# Antibody mutations at the surface of ribosomal protein bS16

The target is the bacterial small ribosomal subunit protein bS16.

Target sequence: MVKIKLRRMGKKKEPSFRLIVIDGRKQPKSSYIESLGYYNPRSEKENLSVDMERLEYWLRNGAQPTESVKNLINKLKSKEVTQ

Starting antibody Fv, with VH and VL each numbered sequentially: VH: QVQLQQSGAELVKPGASVKLSCKASGYSITRYYIYWVKQRPGQGLEWIGEIATRRETTNFNEKFKSKATLTVDKSSSTAYMQLSSLTSEDSAVYYCTRSYTLDYWGQGTLVTVSA VL: DIQMTQSPASLSVSVGETVTITCRASENIHKDLAWYQQKQGKSPQLLVYAADTLADGVPSRFSGSGSGTQYSLKINSLQSEDFGSYYCQHWYKDSMTFGGGTKLEIK

Here is the predicted structure of the unmutated complex.
């Protein structure tokens, strides 16, 4: 089962995340299938960079997003509305 | 506010072609696929196809592969669907909608094919 | 292609009643199922995605459930604005399929 996850990369006070597609049957530390982008919640500039076309490709092909990824997608859509 | 604004109603003759437009505002059109859906009067919803707006690649319901052509003009933030060789079976409301969740829909364009 | 069988095709109910609409897939669709509401003369509106996740702004009287091949949309304490047509939708790989629809009419 293919999953879409946020992988933590940064330190406790400076969180940095990579949005990845990974084979859920493989070991948790294994390399990912594809990187879709990053999320740095504390940065005011370029804090979120996601290849939405590739994200959409994986979602429509049955990849399972984690709850944190679902929340990120909702945040992206909310940001569009408030702009 | 995200909005998909579709072109106005069309009255066309059998055998003709028509090009419907779907203008996106409130977001960058290249961030999400645009999907097209057909609804005949009093009938259900039928998927026609979609366009990956950044790459401009398309995928179609087999039933519509020879009927519909999908394009996008990034500079005007507008997606297009051309329907060719029209028959009475093509009389319907046509919707554009975005993203795999189909979270925003245009208001629909009525196409009437009449001799 | 995956077949989606939606039932009932129509239903006549009163305000305040509880309604359940079902959608059955010809094979396991792994909760990749959405529900839409279409009021007469209007475009469809998303209610539920991923089988059980309520879309933003949708009243809590709506809920989705199911897994495998069988899914349901439940409307508790029906309101007058809830009348219209309801569609399930599956999105799996290269295919998108809508159910046949359920017309919800006032009794």
């Amino acid at each position: 089962m293919v999953k879409i996850k946020l992988r933590r990369m940064g330190k406790k006070k400076e969180p940095s995340f990579r949005l990845i597609v990974i084979d859920g049957r493989k070991q948790p530390k294994s390399s990912y299938i594809e990187s879709l982008g990053y999320y740095n919640p504390r940065s005011e500039k370029e804090n979120l960079s996601v290849d939405m076309e590739r994200l959409e490709y994986w979602l429509r092909n049955g990849a399972q997003p984690t709850e944190s990824v679902k929340n990120l997608i909702n945040k992206l859509k909310s940001k569009e509305v408030t702009q | 506010q995200v909005q998909l604004q579709q072109s106005g109603a069309e009255l066309v003759k059998p055998g003709a072609s028509v090009k419907l437009s779907c203008k996106a505002s409130g977001y960058s059109i290249t961030r999400y696929y645009i999907y097209w859906v057909k609804q005949r009067p009093g009938q259900g919803l039928e998927w026609i196809g979609e366009i990956a707006t950044r790459r401009e690649t398309t995928n179609f319901n087999e039933k519509f592969k020879s009927k519909a052509t999908l394009t996008v003009d990034k500079s005007s933030s507008t997606a297009y669907m051309q329907l060719s060789s029209l028959t009475s079976e093509d009389s319907a409301v046509y919707y554009c909608t975005r993203s795999y969740t189909l979270d925003y829909w245009g208001q629909g364009t009525l196409v009437t094919v009449s001799a | 292609d995956i077949q989606m069988t939606q039932s009932p095709a129509s239903l006549s109910v009163s305000v305040g009643e509880t309604v359940t609409i079902t959608c059955r897939a010809s094979e396991n669709i792994h909760k990749d199922l959405a529900w839409y509401q279409q009021k007469q003369g209007k475009s469809p509106q998303l209610l539920v995605y991923a089988a059980d996740t309520l879309a933003d702004g949708v009243p809590s009287r709506f809920s989705g459930s199911g897994s495998g091949t069988q899914y349901s949309l439940k409307i508790n304490s029906l309101q007058s604005e809830d009348f219209g047509s309801y569609y399930c939708q599956h999105w799996y790989k290269d295919s998108m399929t809508f159910g046949g629809g359920t017309k919800l009419e006032i009794k």

All structures and binding effects described here are predicted by computation, and none is measured.

## The VH loops at target Glu53 and Glu56

If VH arginine 54 to lysine and VH serine 99 to glycine were the only differences from the starting design, would binding remain the same?

Prediction: No, it would increase, and this mutant becomes the parent sequence. VH Arg54 forms salt bridges with target Asp51 and Glu53, whereas lysine rests against Glu53 and makes a backbone hydrogen bond with it. VH Gly99 keeps serine's faint contact with target Glu56 but not with Lys77. Either mutation could supply the gain.

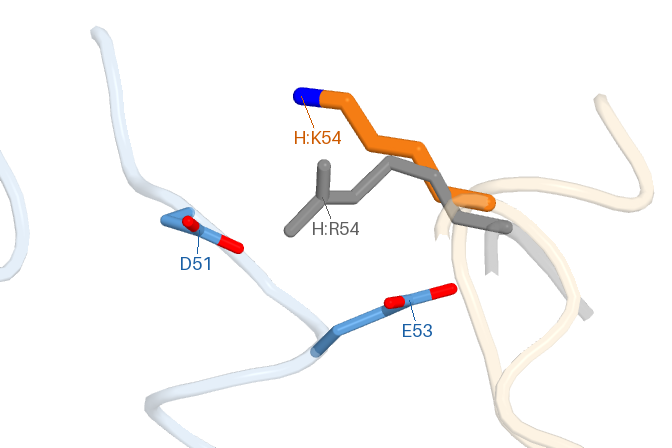
VH arginine 54 to lysine beside target Asp51 and Glu53, with the old side chain gray, the new one orange and target residues blue. In every panel, a dashed line is a polar contact in that particular model; only those that persist from model to model count as bonds in the text.

Would a mutant with VH glutamate 50 to glutamine and VH arginine 55 to lysine beat the parent sequence at binding?

Prediction: Probably not; it would fall far short, with no reliable binding pose. In the parent sequence, VH Glu50 pairs with target Arg60, and VH Arg55 with target Asp51 and Glu53. Neutral glutamine cannot form a salt bridge, and lysine may not reproduce arginine's reach.

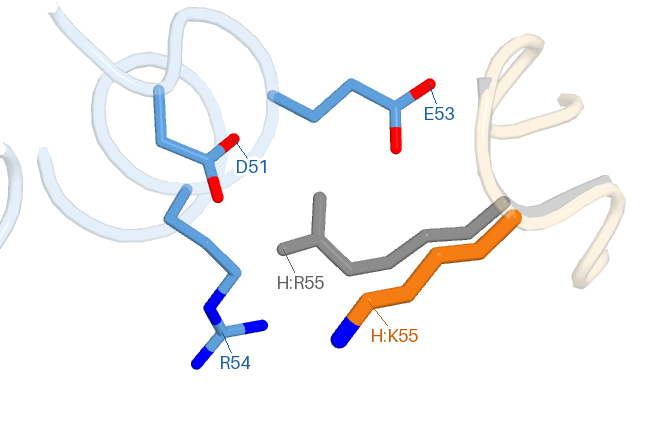
VH arginine 55 to lysine, overlaid on the parent pose, near target Asp51, Glu53 and Arg54.

Judge the mutant with VH glycine 26 to alanine and VH tyrosine 33 to histidine: does binding drop?

Prediction: Yes, sharply, and its placement is uncertain. VH Gly26 has no steady target contact, but VH Tyr33 lies against target Glu53, Glu56 and Arg60. The smaller histidine may cover that patch poorly, though alanine could also strain the loop.

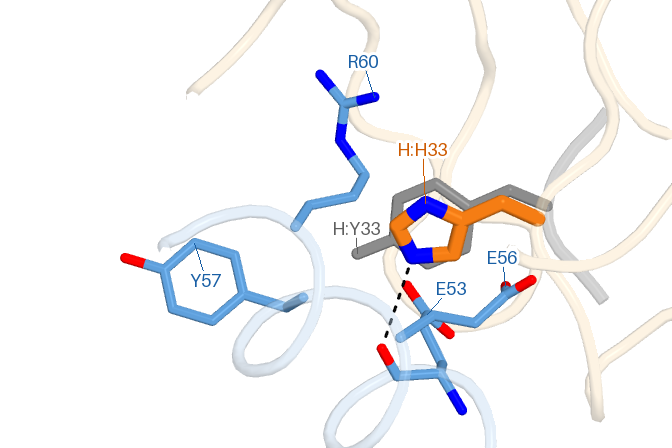
VH tyrosine 33 to histidine, with target Glu53, Glu56, Tyr57 and Arg60.

## CDR-H3 and VL around target Leu59 and Arg60

If VH arginine 98 to lysine and VH tyrosine 100 to tryptophan were the only changes to the parent sequence, would binding stay the same?

Prediction: No, it would increase greatly, and both mutations carry forward. VH Lys98 preserves the salt bridge to target Glu80. Like tyrosine, VH Trp100 contacts target Glu56, Leu59 and Arg60, while VH Tyr35 gains a hydrogen bond to that arginine. The larger ring plausibly fills the site better, although its effect is not isolated.

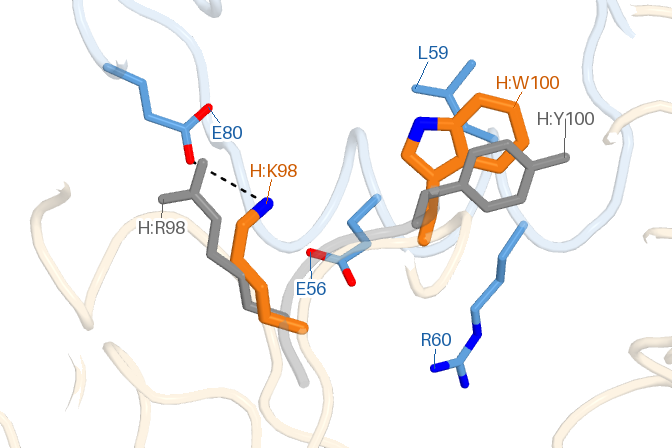
VH tyrosine 100 to tryptophan and arginine 98 to lysine, with target Glu56, Leu59, Arg60 and Glu80.

Assuming a mutant with VL aspartate 32 to glutamate and VL tryptophan 91 to leucine were built, would it outperform the parent sequence?

Prediction: Probably not; it would fall short. VL Asp32 hydrogen-bonds to the backbone of target Gly62, whereas glutamate merely grazes target Leu59. VL Leu91 still meets target Arg60, but VH Trp100 loses that contact and its backbone hydrogen bond with target Glu56. New contacts from VL Lys93 apparently fail to compensate.

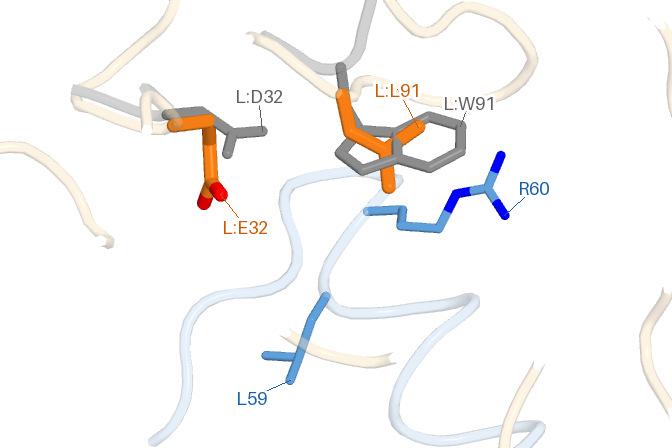
VL aspartate 32 to glutamate and tryptophan 91 to leucine near target Leu59 and Arg60, with the parent overlaid on the new pose.

Consider VH tryptophan 100 to leucine with VL tryptophan 91 to tyrosine: does binding drop?

Prediction: Yes, it drops. VH Leu100 retains target Glu56 and Arg60 but no longer reaches Leu59, and VL Tyr91 only brushes target Arg60, where tryptophan sits snugly. VH Tyr35 also loses its bond to that arginine. The smaller side chains probably leave this region loosely filled.

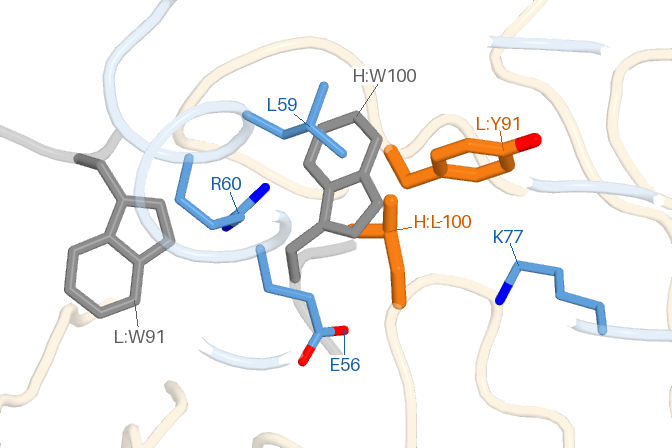
VH tryptophan 100 to leucine and VL tryptophan 91 to tyrosine, with target Glu56, Leu59, Arg60 and Lys77.

## CDR-H1 along the target helix

If VH tyrosine 33 to aspartate and VL aspartate 56 to tryptophan were the only changes, would binding match that of the parent sequence?

Prediction: No, it would decrease steeply, leaving no dependable pose. Aspartate replaces a ring resting on target Glu53 and Glu56 with a negative charge that they probably repel. VL Asp56 has no stable contact in the parent sequence, so its replacement's role is unclear.

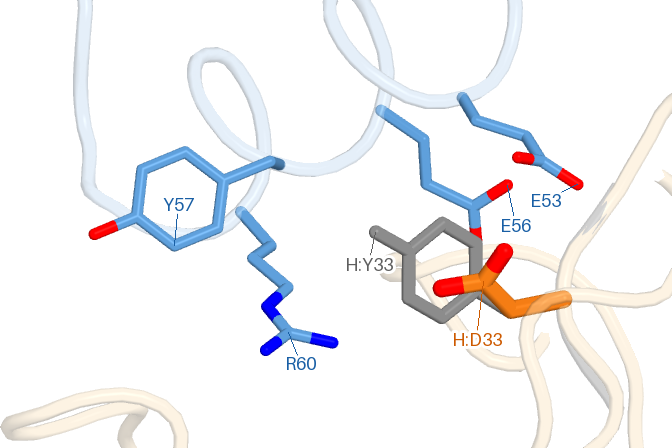
VH tyrosine 33 to aspartate, overlaid on the parent pose, with target Glu53, Glu56, Tyr57 and Arg60.

Would a mutant with VH tyrosine 33 to arginine and VL aspartate 94 to glycine beat the parent sequence?

Prediction: Most likely, yes, and it becomes the new parent sequence. The pose shifts. VH Arg33 keeps tyrosine's contacts with target Glu56, gives up Glu53 and approaches the like-charged Arg60. VL Gly94 makes backbone hydrogen bonds with target Arg60, which aspartate hardly reaches. VH Trp100 adds target Met52, although VH Tyr35, Thr53 and Lys54 each lose a hydrogen bond. Arginine may suit the acidic patch, or glycine may allow a closer approach.

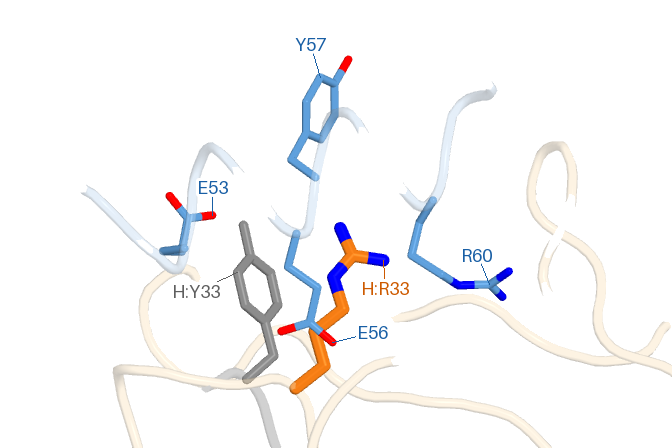
VH tyrosine 33 to arginine, with target Glu53, Glu56, Tyr57 and Arg60.

Judge VH tyrosine 35 to phenylalanine with VL threonine 53 to isoleucine: does binding drop?

Prediction: Yes, severely, and no trustworthy pose emerges. Phenylalanine lacks the hydroxyl through which VH Tyr35 bonds to target Glu56. That loss seems the likelier cause, since VL Thr53 only skims target Asn74.

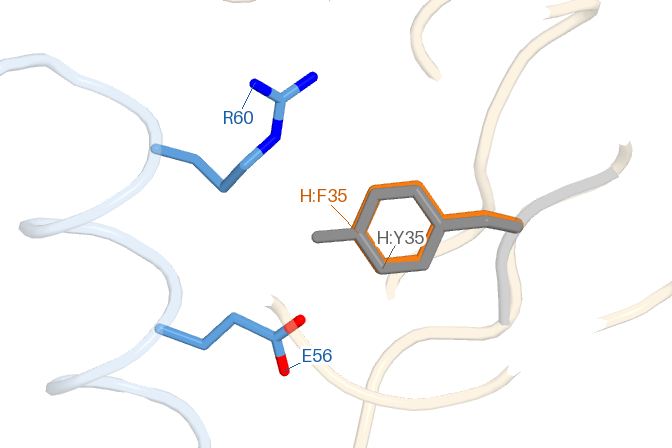
VH tyrosine 35 to phenylalanine, overlaid on the parent pose, with target Glu56 and Arg60.

If VH tyrosine 32 to isoleucine and VH glycine 99 to isoleucine were the only differences, would binding remain the same?

Prediction: No, it would fall far below that of the parent sequence, with the pose unresolved. VH Tyr32 lies against target Met52 and Glu80 and hydrogen-bonds to the latter, which isoleucine's side chain cannot do. Added bulk at VH position 99 may also crowd target Glu56.

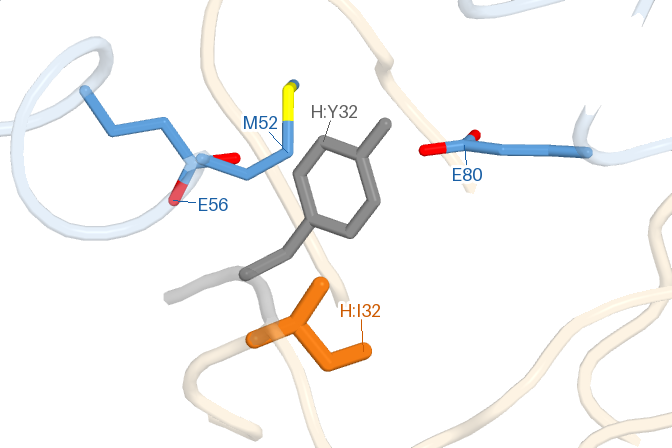
VH tyrosine 32 to isoleucine, with target Met52, Glu56 and Glu80.

## Target Lys77, Glu80 and their neighbors

Assuming a mutant with VH threonine 101 to serine and VH tyrosine 104 to arginine were built, would it beat the parent sequence?

Prediction: Probably not; it would trail badly. VH Ser101 keeps the hydrogen bond to target Lys77, and VH Arg104 loses only a marginal contact with target Val81. Elsewhere, VH Arg33 trades its packing and backbone bond with target Glu56 for a salt bridge. These contacts do not readily explain so large a loss.

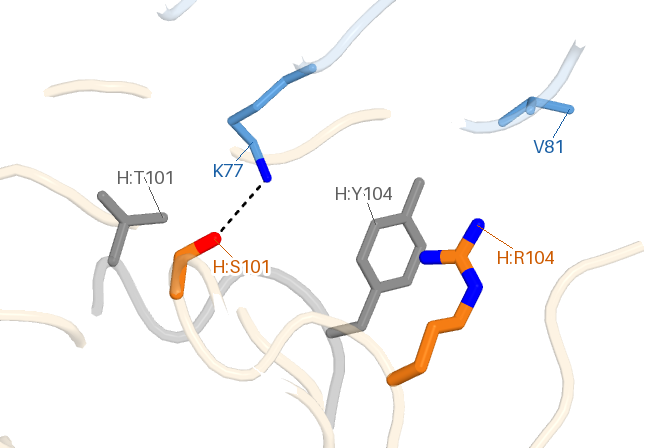
VH threonine 101 to serine and tyrosine 104 to arginine, with target Lys77 and Val81.

Consider VH tyrosine 32 to aspartate with VL aspartate 52 to leucine: does binding drop?

Prediction: Yes, greatly, and the mutant cannot be placed reliably. VH Asp32 removes the ring that covers target Met52 and likely repels target Glu80, tyrosine's bonding partner. VL Asp52 has only a glancing contact with target Lys70 to lose.

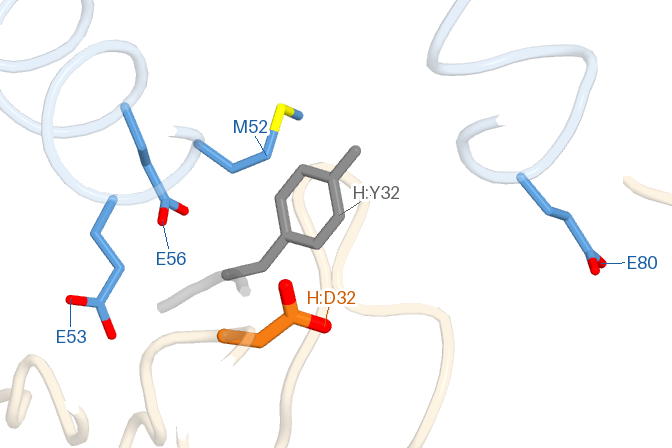
VH tyrosine 32 to aspartate, with target Met52, Glu53, Glu56 and Glu80.

## CDR-H3 and the surrounding surface

If VH arginine 55 to tryptophan and VH glycine 99 to tyrosine were the only changes to the parent sequence, would binding hold steady?

Prediction: No, it would decrease sharply, without a credible pose. Tryptophan cannot replace the salt bridge from VH Arg55 to target Glu53, and tyrosine may not fit where VH Gly99 sits beside target Glu56.

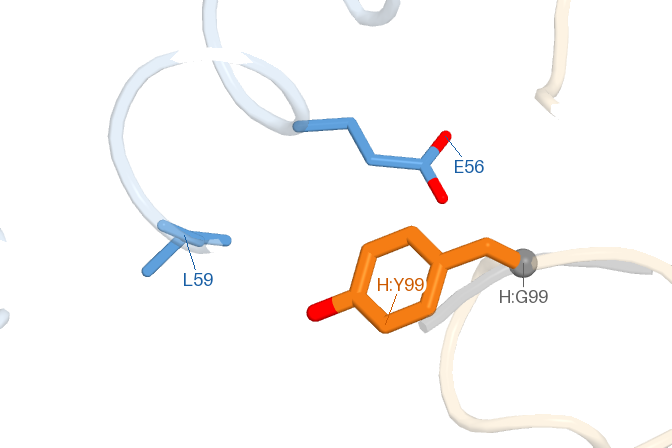
VH glycine 99 to tyrosine, overlaid on the parent pose, with target Glu56 and Leu59.

Would a mutant with VH tyrosine 104 to glutamine and VL tyrosine 49 to arginine outperform the parent sequence?

Prediction: Probably not; it would fall far short. VL Tyr49 hydrogen-bonds to target Asn74 and leans on Lys77. Arginine loses the bond and sets a positive charge against that lysine, probably causing repulsion. VH Gln104 also gives up a faint contact with target Val81.

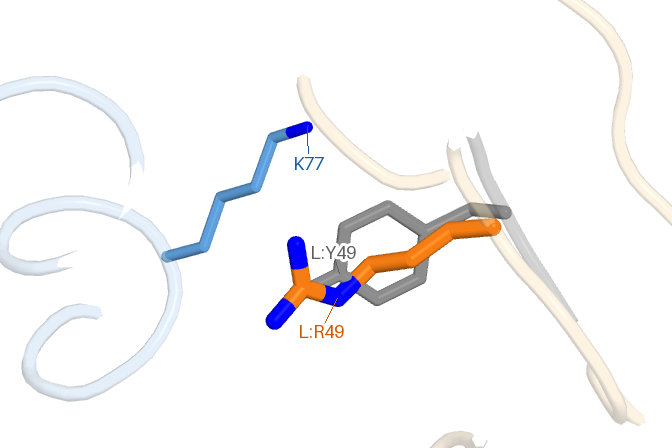
VL tyrosine 49 to arginine beside target Lys77, with the parent overlaid on the new pose.

Judge VH tryptophan 100 to tyrosine with VL methionine 96 to glutamate: does binding drop?

Prediction: Yes, steeply, and the pose becomes uncertain. VH Trp100 spans target Met52, Glu56, Leu59 and Ile73, which a smaller ring may cover less well. Yet tyrosine is accommodated in the starting design, so a charge replacing VL Met96, which only grazes target Arg60, may share responsibility.

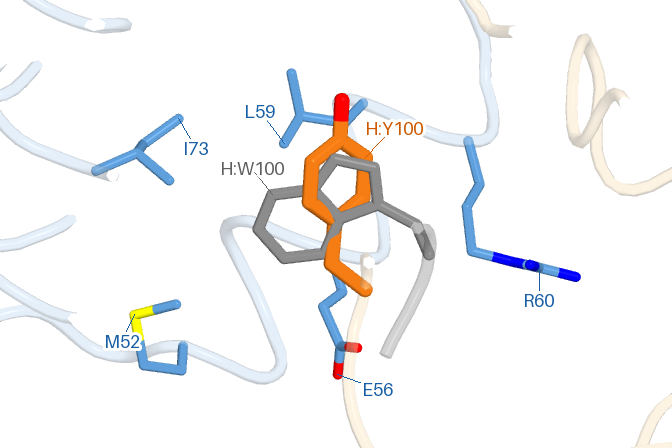
VH tryptophan 100 to tyrosine, with target Met52, Glu56, Leu59, Arg60 and Ile73.

## The whole interface

The best design, predicted to bind far better than the start, carries the new residues VH Arg33, Lys54, Lys98, Gly99 and Trp100, plus VL Gly94.

Its sequence: VH: QVQLQQSGAELVKPGASVKLSCKASGYSITRYRIYWVKQRPGQGLEWIGEIATKRETTNFNEKFKSKATLTVDKSSSTAYMQLSSLTSEDSAVYYCTKGWTLDYWGQGTLVTVSA VL: DIQMTQSPASLSVSVGETVTITCRASENIHKDLAWYQQKQGKSPQLLVYAADTLADGVPSRFSGSGSGTQYSLKINSLQSEDFGSYYCQHWYKGSMTFGGGTKLEIK

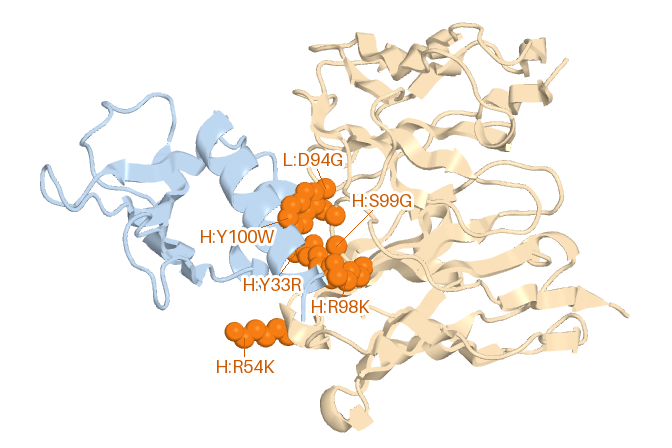
The final complex, with the target pale blue, the binder pale orange and side chains that differ from the start as orange spheres.

The predictions favor a large aromatic side chain at VH position 100, over target Met52, Leu59 and Ile73, with tiny glycine next to it at VH position 99. They also favor tyrosines that both pack and hydrogen-bond: VH Tyr32 bonding to target Glu80, VH Tyr35 to target Glu56, and VL Tyr49 to target Asn74.

Complementary charges complete the modelled interface, with VH Glu50 facing target Arg60, VH Arg55 facing target Glu53, and VH Asp103 facing target Lys77. VH position 33 accepts arginine or tyrosine, while VL Trp91 and Gly94 appear to suit the surface around target Arg60.

The predictions disfavor acidic residues at VH positions 32 and 33, bulk at VH position 99, positive charge beside target Lys77, and smaller replacements for the two interface tryptophans. Both mutants that replace VH Tyr104 also fare poorly, despite its slight contact. Because every mutant combines two mutations, each single-position preference remains an inference.